The binder covers a largely helical surface of an ArnR1-like winged helix-turn-helix domain-containing protein, where two tryptophans and several smaller nonpolar side chains lie among charged residues, beside a loop near the N-terminus.

Target sequence: MIFYLSVSPPERSLIIEVEGKSYELDWRRIAVLLALRWVRFNALPLARFQTIETDPGKLRALVEELKAMKLIEEFTVGRSSIIYLTEEGVKVAVKIENIARESRLLQEQLSSSGMNYKV

Starting design, a two-helix minibinder of 63 residues: QVLLEPLTPEERRRLRRFFRELFAEFAEEAAEEGDEEAREVKEAMRRSAADVMNLYGNNAASQ

Predicted starting complex, target first:
Amino acid sequence: MIFYLSVSPPERSLIIEVEGKSYELDWRRIAVLLALRWVRFNALPLARFQTIETDPGKLRALVEELKAMKLIEEFTVGRSSIIYLTEEGVKVAVKIENIARESRLLQEQLSSSGMNYKV
Amino acid sequence: QVLLEPLTPEERRRLRRFFRELFAEFAEEAAEEGDEEAREVKEAMRRSAADVMNLYGNNAASQ
């Protein structure tokens, strides 16, 4: 960890820009988007996300926020909800993956050059 | 930005568990179907999950 001076909450959020539109995503929203990106048809039952947010009201609020961002949609069948990625959601998820991969590659470059900034 | 601030221990545990559970379900489906595409998706998922975990810092392996 290079810096310990920041205590600002936004530093644990990733800012994703797609074609001029910005999204601020914390680890829970990132987890939702990536899980959907990886599964067949980009869709999962809402119940699968209880591990990352056990409070049903907070999980609902998280889902509603992602829907308001137009990154996911929701389909209700009886008592079950299924959420799935929109086209925009896919673009954002892919950028998250690219950012994480680029961070790993940069860390590998720094290590090979003898400059190691990890704690 | 090379790294984000580390997740709390509880947040990291939940995220790791979530990815592990998702991966386990994929492994079961791939084994039942014998589907090479499902295996490739599982490998890509595993790599991307590791990259995301490392984006939030990794206190053990990097020290």

All structures here are predicted, and each effect reflects a model's assessment of the interface rather than a measurement. Each variant is built from the best design so far, the parent, and its substitutions carry forward only if it ranks better.

## Variant 1

The substitutions are L to Y at position 15, E to Q at 21 and M to L at 45. Binder L15 and M45 rest against target W27 and W38 respectively, while E21 hydrogen-bonds to target T51. Predicted affinity falls sharply. The binder docks differently, with Y15 against target P10 and R12, perhaps because tyrosine does not fit leucine's place.

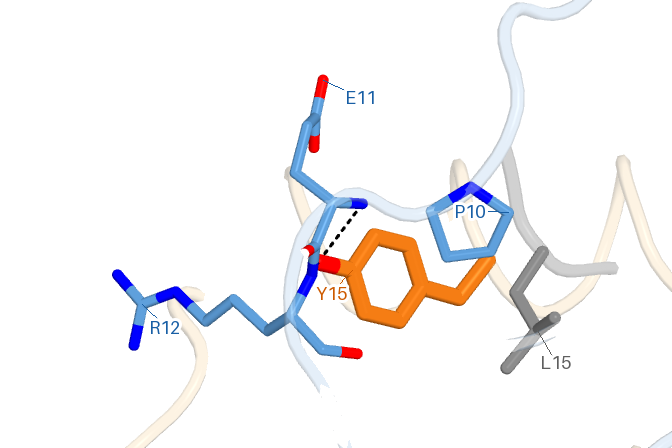
L to Y at position 15 near target P10, E11 and R12, with the old binder overlaid on the new pose (old side chain gray, new orange, target blue). Each close-up shows one of several predicted models, with close polar atoms joined by dashes; the text follows the consensus of the predictions, so the two can differ.

## Variant 2

Next come E to A at position 5, K to L at 42 and Y to W at 56. Binder E5 touches target R12, K42 has no stable contact, and Y56 touches target W27. This variant ranks better and becomes the parent. A5 forms a backbone hydrogen bond with target E11, while W56 keeps target W27, reaches I30 and bonds to the R12 backbone. Both plausibly secure the target's loop.

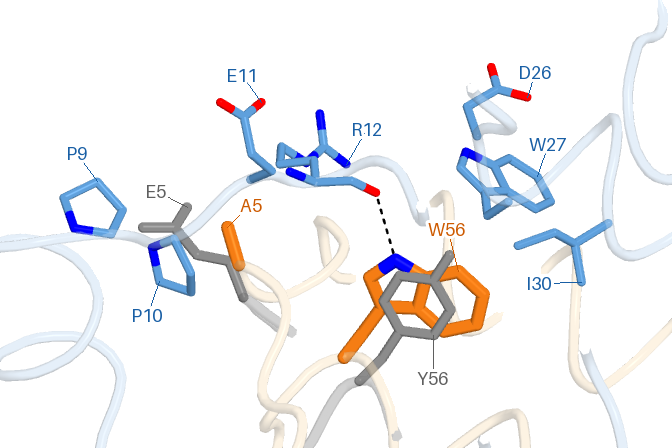
Y to W at position 56 and E to A at 5, with target E11, R12, W27 and I30.

## Variant 3

This variant has R to M at position 17, D to S at 51 and N to D at 59. Binder R17 touches target T51, D51 salt-bridges target R104, and N59 lacks a steady partner. Predicted affinity barely moves. M17 retains its contact and S51 hydrogen-bonds to target R104, suggesting that the salt bridge is replaceable.

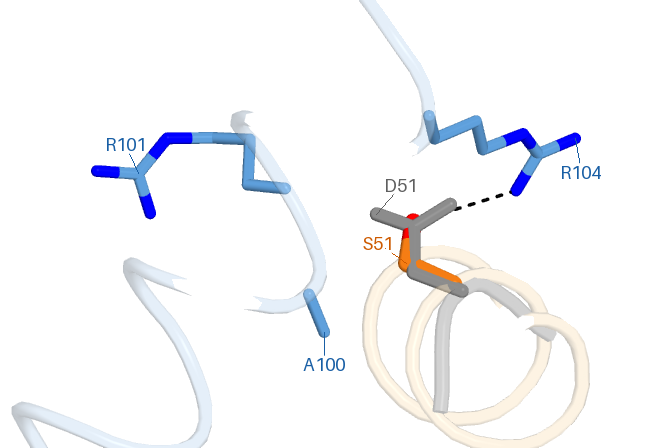
D to S at position 51, with target A100, R101 and R104.

## Variant 4

L to H at position 4 accompanies S to V at 48 and N to F at 59. Binder L4 lies along target E11, S13 and L14; S48 touches target W38 and hydrogen-bonds to E97. The result is a far poorer predicted binder. H4 keeps only target L14, and the hydrogen bonds from binder positions 5 and 48 disappear. A looser hold on the loop may contribute.

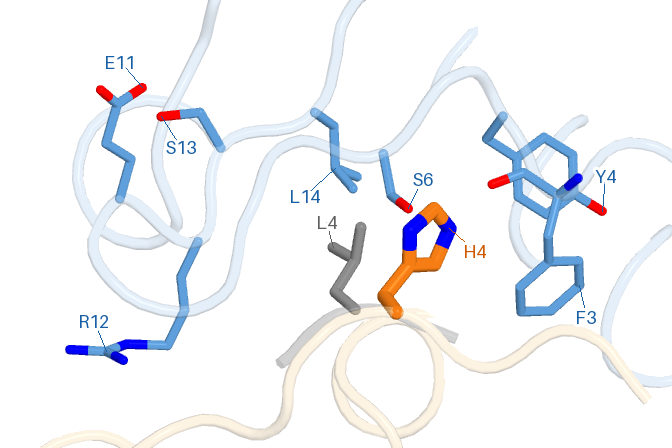
L to H at position 4, with target E11 through L14.

## Variant 5

The changes are F to L at position 26, M to H at 45 and S to T at 48. Binder F26 has no stable contact in this parent, while M45 and S48 lean on target W38. Predicted affinity rises, making this the new parent. L26 reaches target V39, H45 hydrogen-bonds to target W38, and T48 touches target W38 and E97 without serine's hydrogen bond. The fit around W38 probably improves, though no single substitution can be credited.

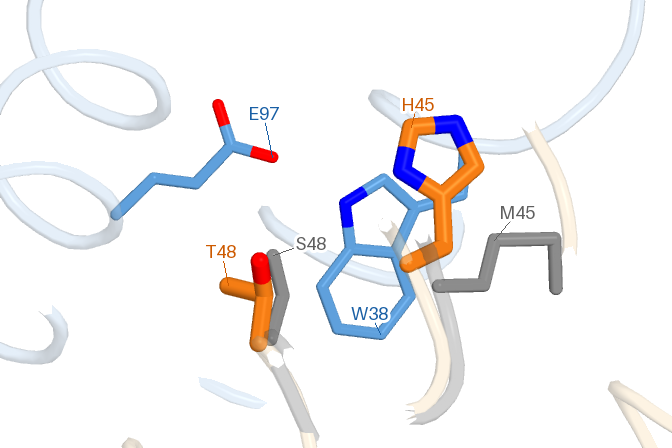
S to T at position 48 and M to H at 45, with target W38 and E97.

## Variant 6

Here L to H at position 15 joins R to M at 47 and D to E at 51. Binder L15 meets target W27, R47 grazes target R104, and D51 pairs with that arginine. The variant ranks far worse. E51 keeps the salt bridge, but the pose changes and H15 moves to target P10. As in variant 1, losing the leucine may unseat the helix.

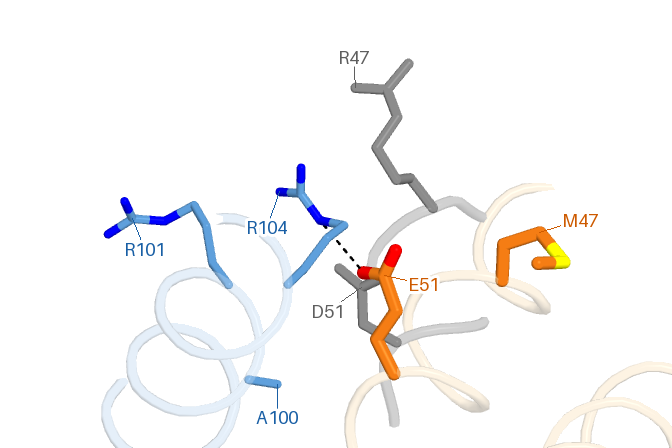
D to E at position 51 and R to M at 47, with target A100, R101 and R104.

## Variant 7

The substitutions are R to Y at position 17, T to Q at 48 and D to W at 51. The old residues contact, in order, target T51, W38 with E97, and A100 with R104. The ranking is essentially unchanged. Those neighbors remain and W51 adds target R101, so packing may offset the lost salt bridge.

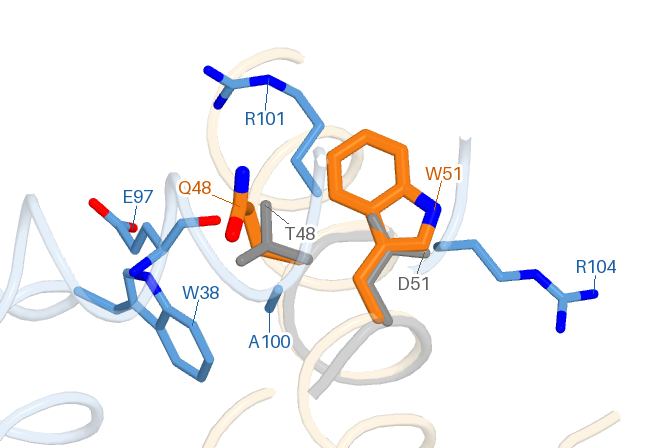
D to W at position 51 and T to Q at 48, with target W38, E97, R101 and R104.

## Variant 8

This variant combines L to I at position 4, E to R at 29 and L to D at 55. Binder L4 spans target E11 through L14, E29 brushes target R40, and L55 covers target A100. The set is expected to hurt badly. I4 retains only target L14, D55 turns to target S103, and binder W56 loses its hydrogen bond. Poorer loop packing and a charge at a nonpolar site are both plausible causes.

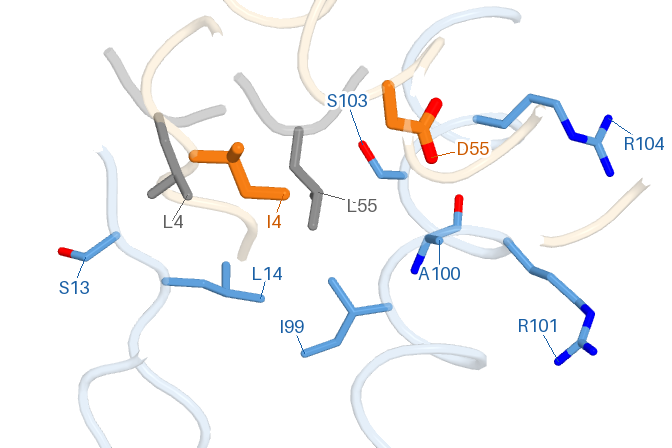
L to I at position 4 and L to D at 55, with target L14, A100 and S103.

## Variant 9

A to G at position 5 comes with E to R at 28 and H to M at 45. Binder A5 and H45 hydrogen-bond to target E11 and W38 respectively; E28 has no lasting contact. Predicted affinity holds level. G5 preserves the backbone bond, and M45 still touches target W38, so histidine's hydrogen bond appears dispensable.

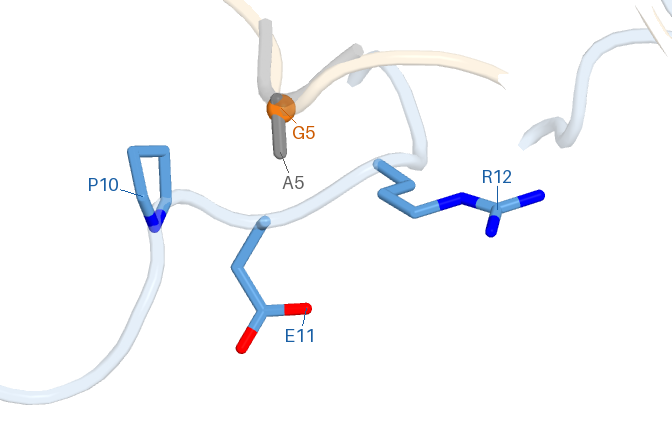
A to G at position 5, with target P10, E11 and R12.

## Variant 10

Next are A to E at position 5, F to L at 19 and A to L at 38. Binder A5 holds the target's loop, F19 meets target W38, and A38 lacks a steady partner. Predicted affinity drops steeply. The pose shifts, costing the backbone bond at position 5 and binder E11's salt bridge to target R12, while L19 adds target L34 and A35. Either E5 or L19 might drive the shift.

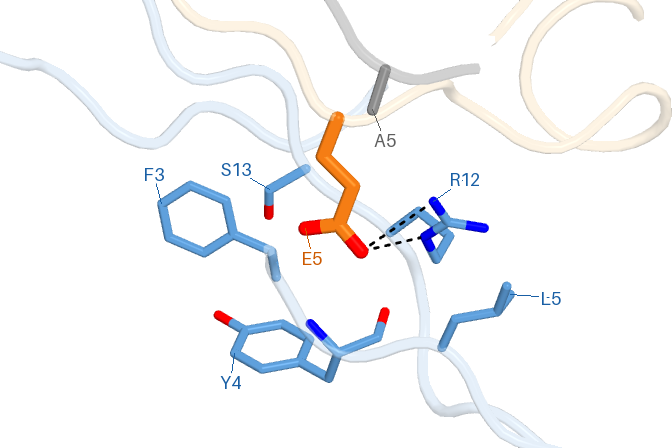
A to E at position 5 near target R12 and S13, with the old binder overlaid on the new pose.

## Variant 11

The changes are E to Y at position 11, F to D at 23 and L to Y at 55. Binder E11 salt-bridges target R12 and hydrogen-bonds to W27; F23 and L55 touch target W38 and A100 respectively. This is a much poorer predicted binder. It cannot be placed reliably, so new contacts offer no explanation, although removing both a charge pair and aromatic packing could be costly.

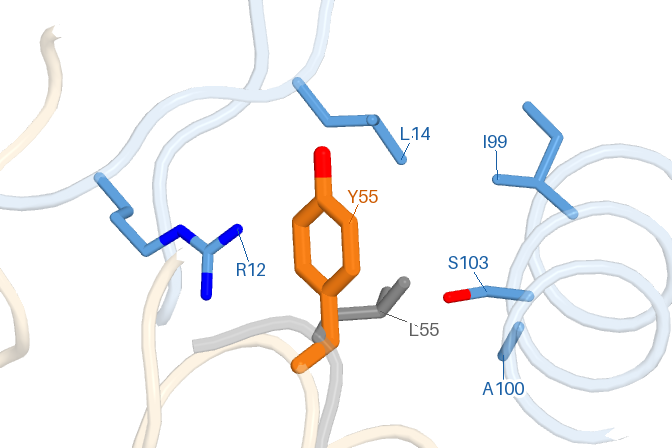
L to Y at position 55, with target L14, I99 and A100.

## Variant 12

F to Q at position 18 joins L to K at 26 and D to N at 51. Binder F18 nestles among target A31, A35, F49, T51 and I52; L26 and D51 contact target V39 and R104 respectively. The variant ranks far worse, and its docking is uncertain. Polar glutamine probably cannot replace a ring in this mostly hydrophobic pocket.

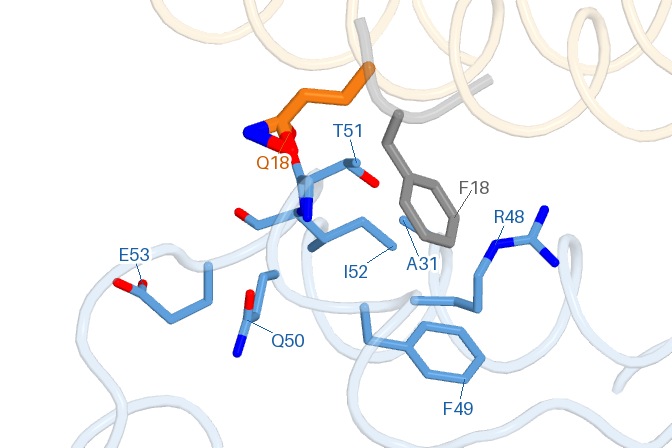
F to Q at position 18, with target A31, F49, T51 and I52.

## Variant 13

This variant carries A to G at position 5, L to K at 26 and L to M at 55, sites touching the target's loop, V39 and A100 respectively. Little change in affinity is predicted. G5 keeps the backbone bond, M55 covers target A100, and K26 bonds to the target W38 backbone. Lysine's tolerance here points further toward position 18 as the problem in variant 12.

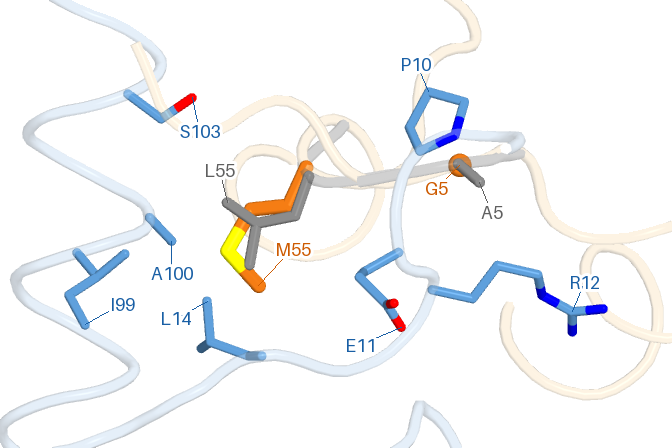
L to M at position 55 and A to G at 5, with target E11, R12 and A100.

## Variant 14

The substitutions are E to W at position 11, R to Y at 14 and D to F at 51. Binder E11 engages target R12 and W27, R14 sits near the like-charged target R28, and D51 pairs with target R104. Together they are expected to reduce affinity greatly. No dependable pose emerges, but since position 51 accepts tryptophan, losing the glutamate is a likelier cause than bulk at 51.

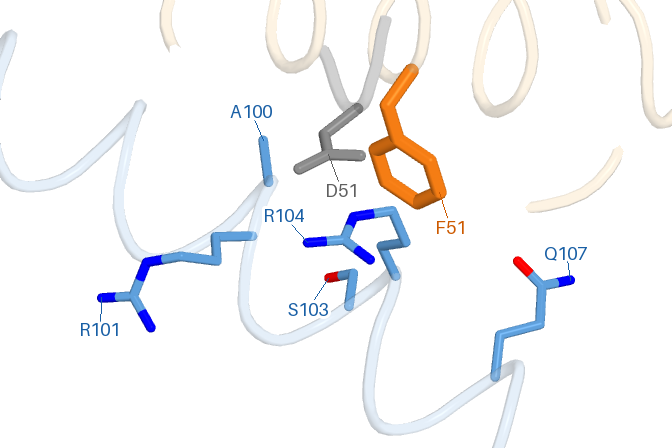
D to F at position 51, with target A100, R101 and R104.

## Variant 15

E to V at position 33 accompanies A to L at 49 and L to F at 55. Binder E33 salt-bridges target R40, A49 touches target W38, and L55 covers target A100. The variant ranks about level with the parent. The salt bridge goes, L49 stays on target W38, and F55 adds target L14 and I99. These effects may be small or may cancel.

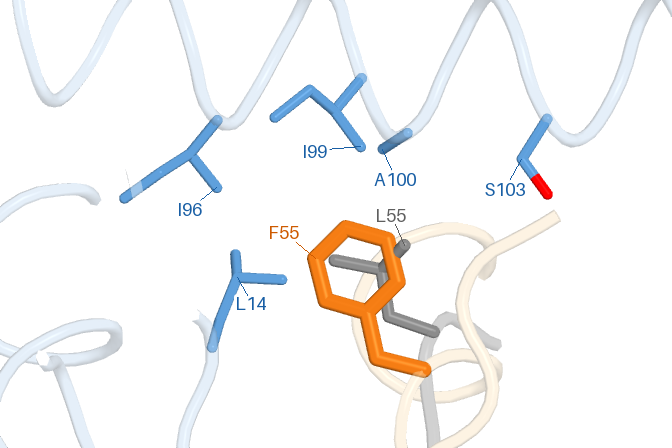
L to F at position 55, with target L14, I99 and A100.

## Variant 16

Here the changes are E to W at position 11, R to Y at 17 and V to L at 52. Binder E11 holds target R12 and W27, R17 touches target T51, and V52 meets target L34. Predicted affinity falls a long way. In a shifted pose, W11 lies against target W27 and I52, and binder L52 moves to target A100. Aromatic packing seemingly cannot replace the glutamate's polar bonds, though the larger leucine may also matter.

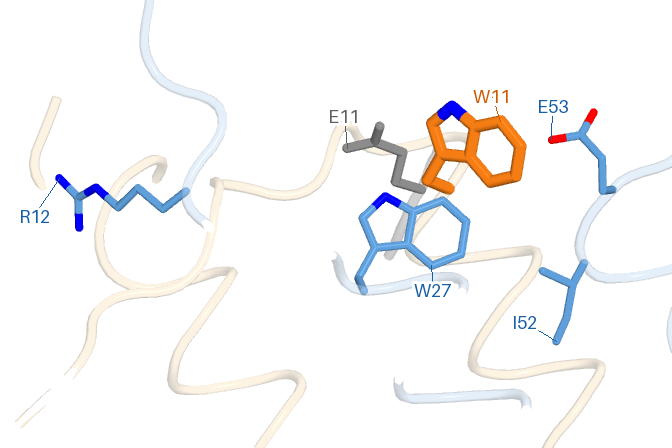
E to W at position 11, with target R12, W27 and I52.

## Variant 17

A to F at position 5 joins F to W at 19 and L to F at 55. The old residues touch the target's loop, W38 and A100 respectively. The combination is expected neither to help nor to hurt. F5 keeps the backbone bond, W19 adds target A31 and L34, and F55 adds target L14 and I99. Extra contact alone appears insufficient.

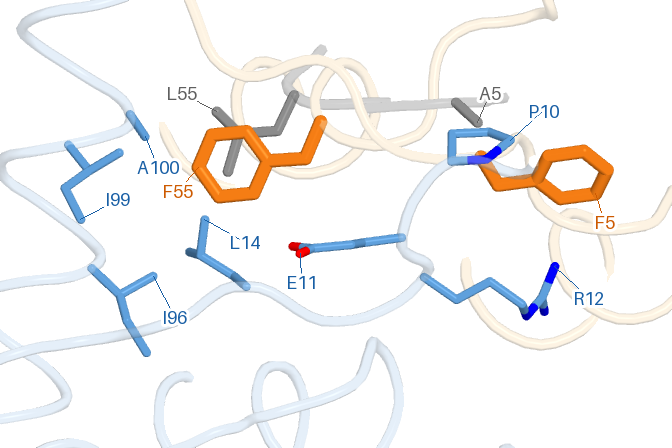
L to F at position 55 and A to F at 5, with target P10, R12, L14 and I99.

## What the target favors

The best design is variant 5, which ranks far better than the start and carries A5, L26, L42, H45, T48 and W56.

Final sequence: QVLLAPLTPEERRRLRRFFRELFAELAEEAAEEGDEEAREVLEAHRRTAADVMNLWGNNAASQ

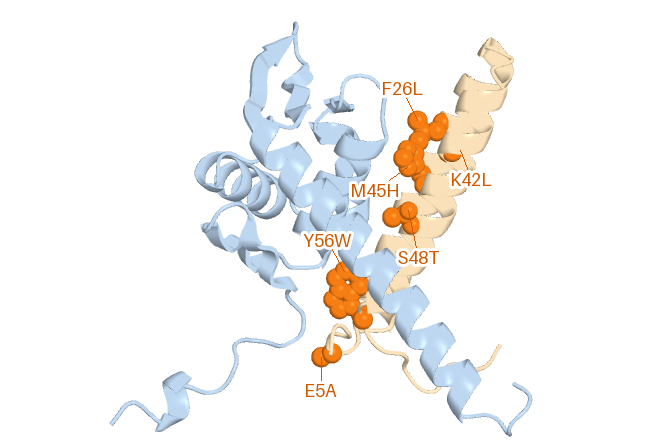
The final complex, with the target pale blue, the binder pale orange and side chains that differ from the start as orange spheres.

Because substitutions come in groups, individual roles are inferred. The predictions favor a binder that holds the target's loop and W27, using leucines at positions 4 and 15, a backbone hydrogen bond at 5, glutamate at 11 and tryptophan at 56. They also favor phenylalanine at 18 in the hydrophobic pocket, and aromatic rings at 19 and 23 against target W38, supported by positions 45 and 48.

Binder positions 17 and 51 accept varied chemistry, and 55 accepts nonpolar leucine, methionine or phenylalanine. The predictions argue against aromatic residues at 11 or 15, polar replacements at 18, 23 or 55, and changes that loosen the hold on the target's loop.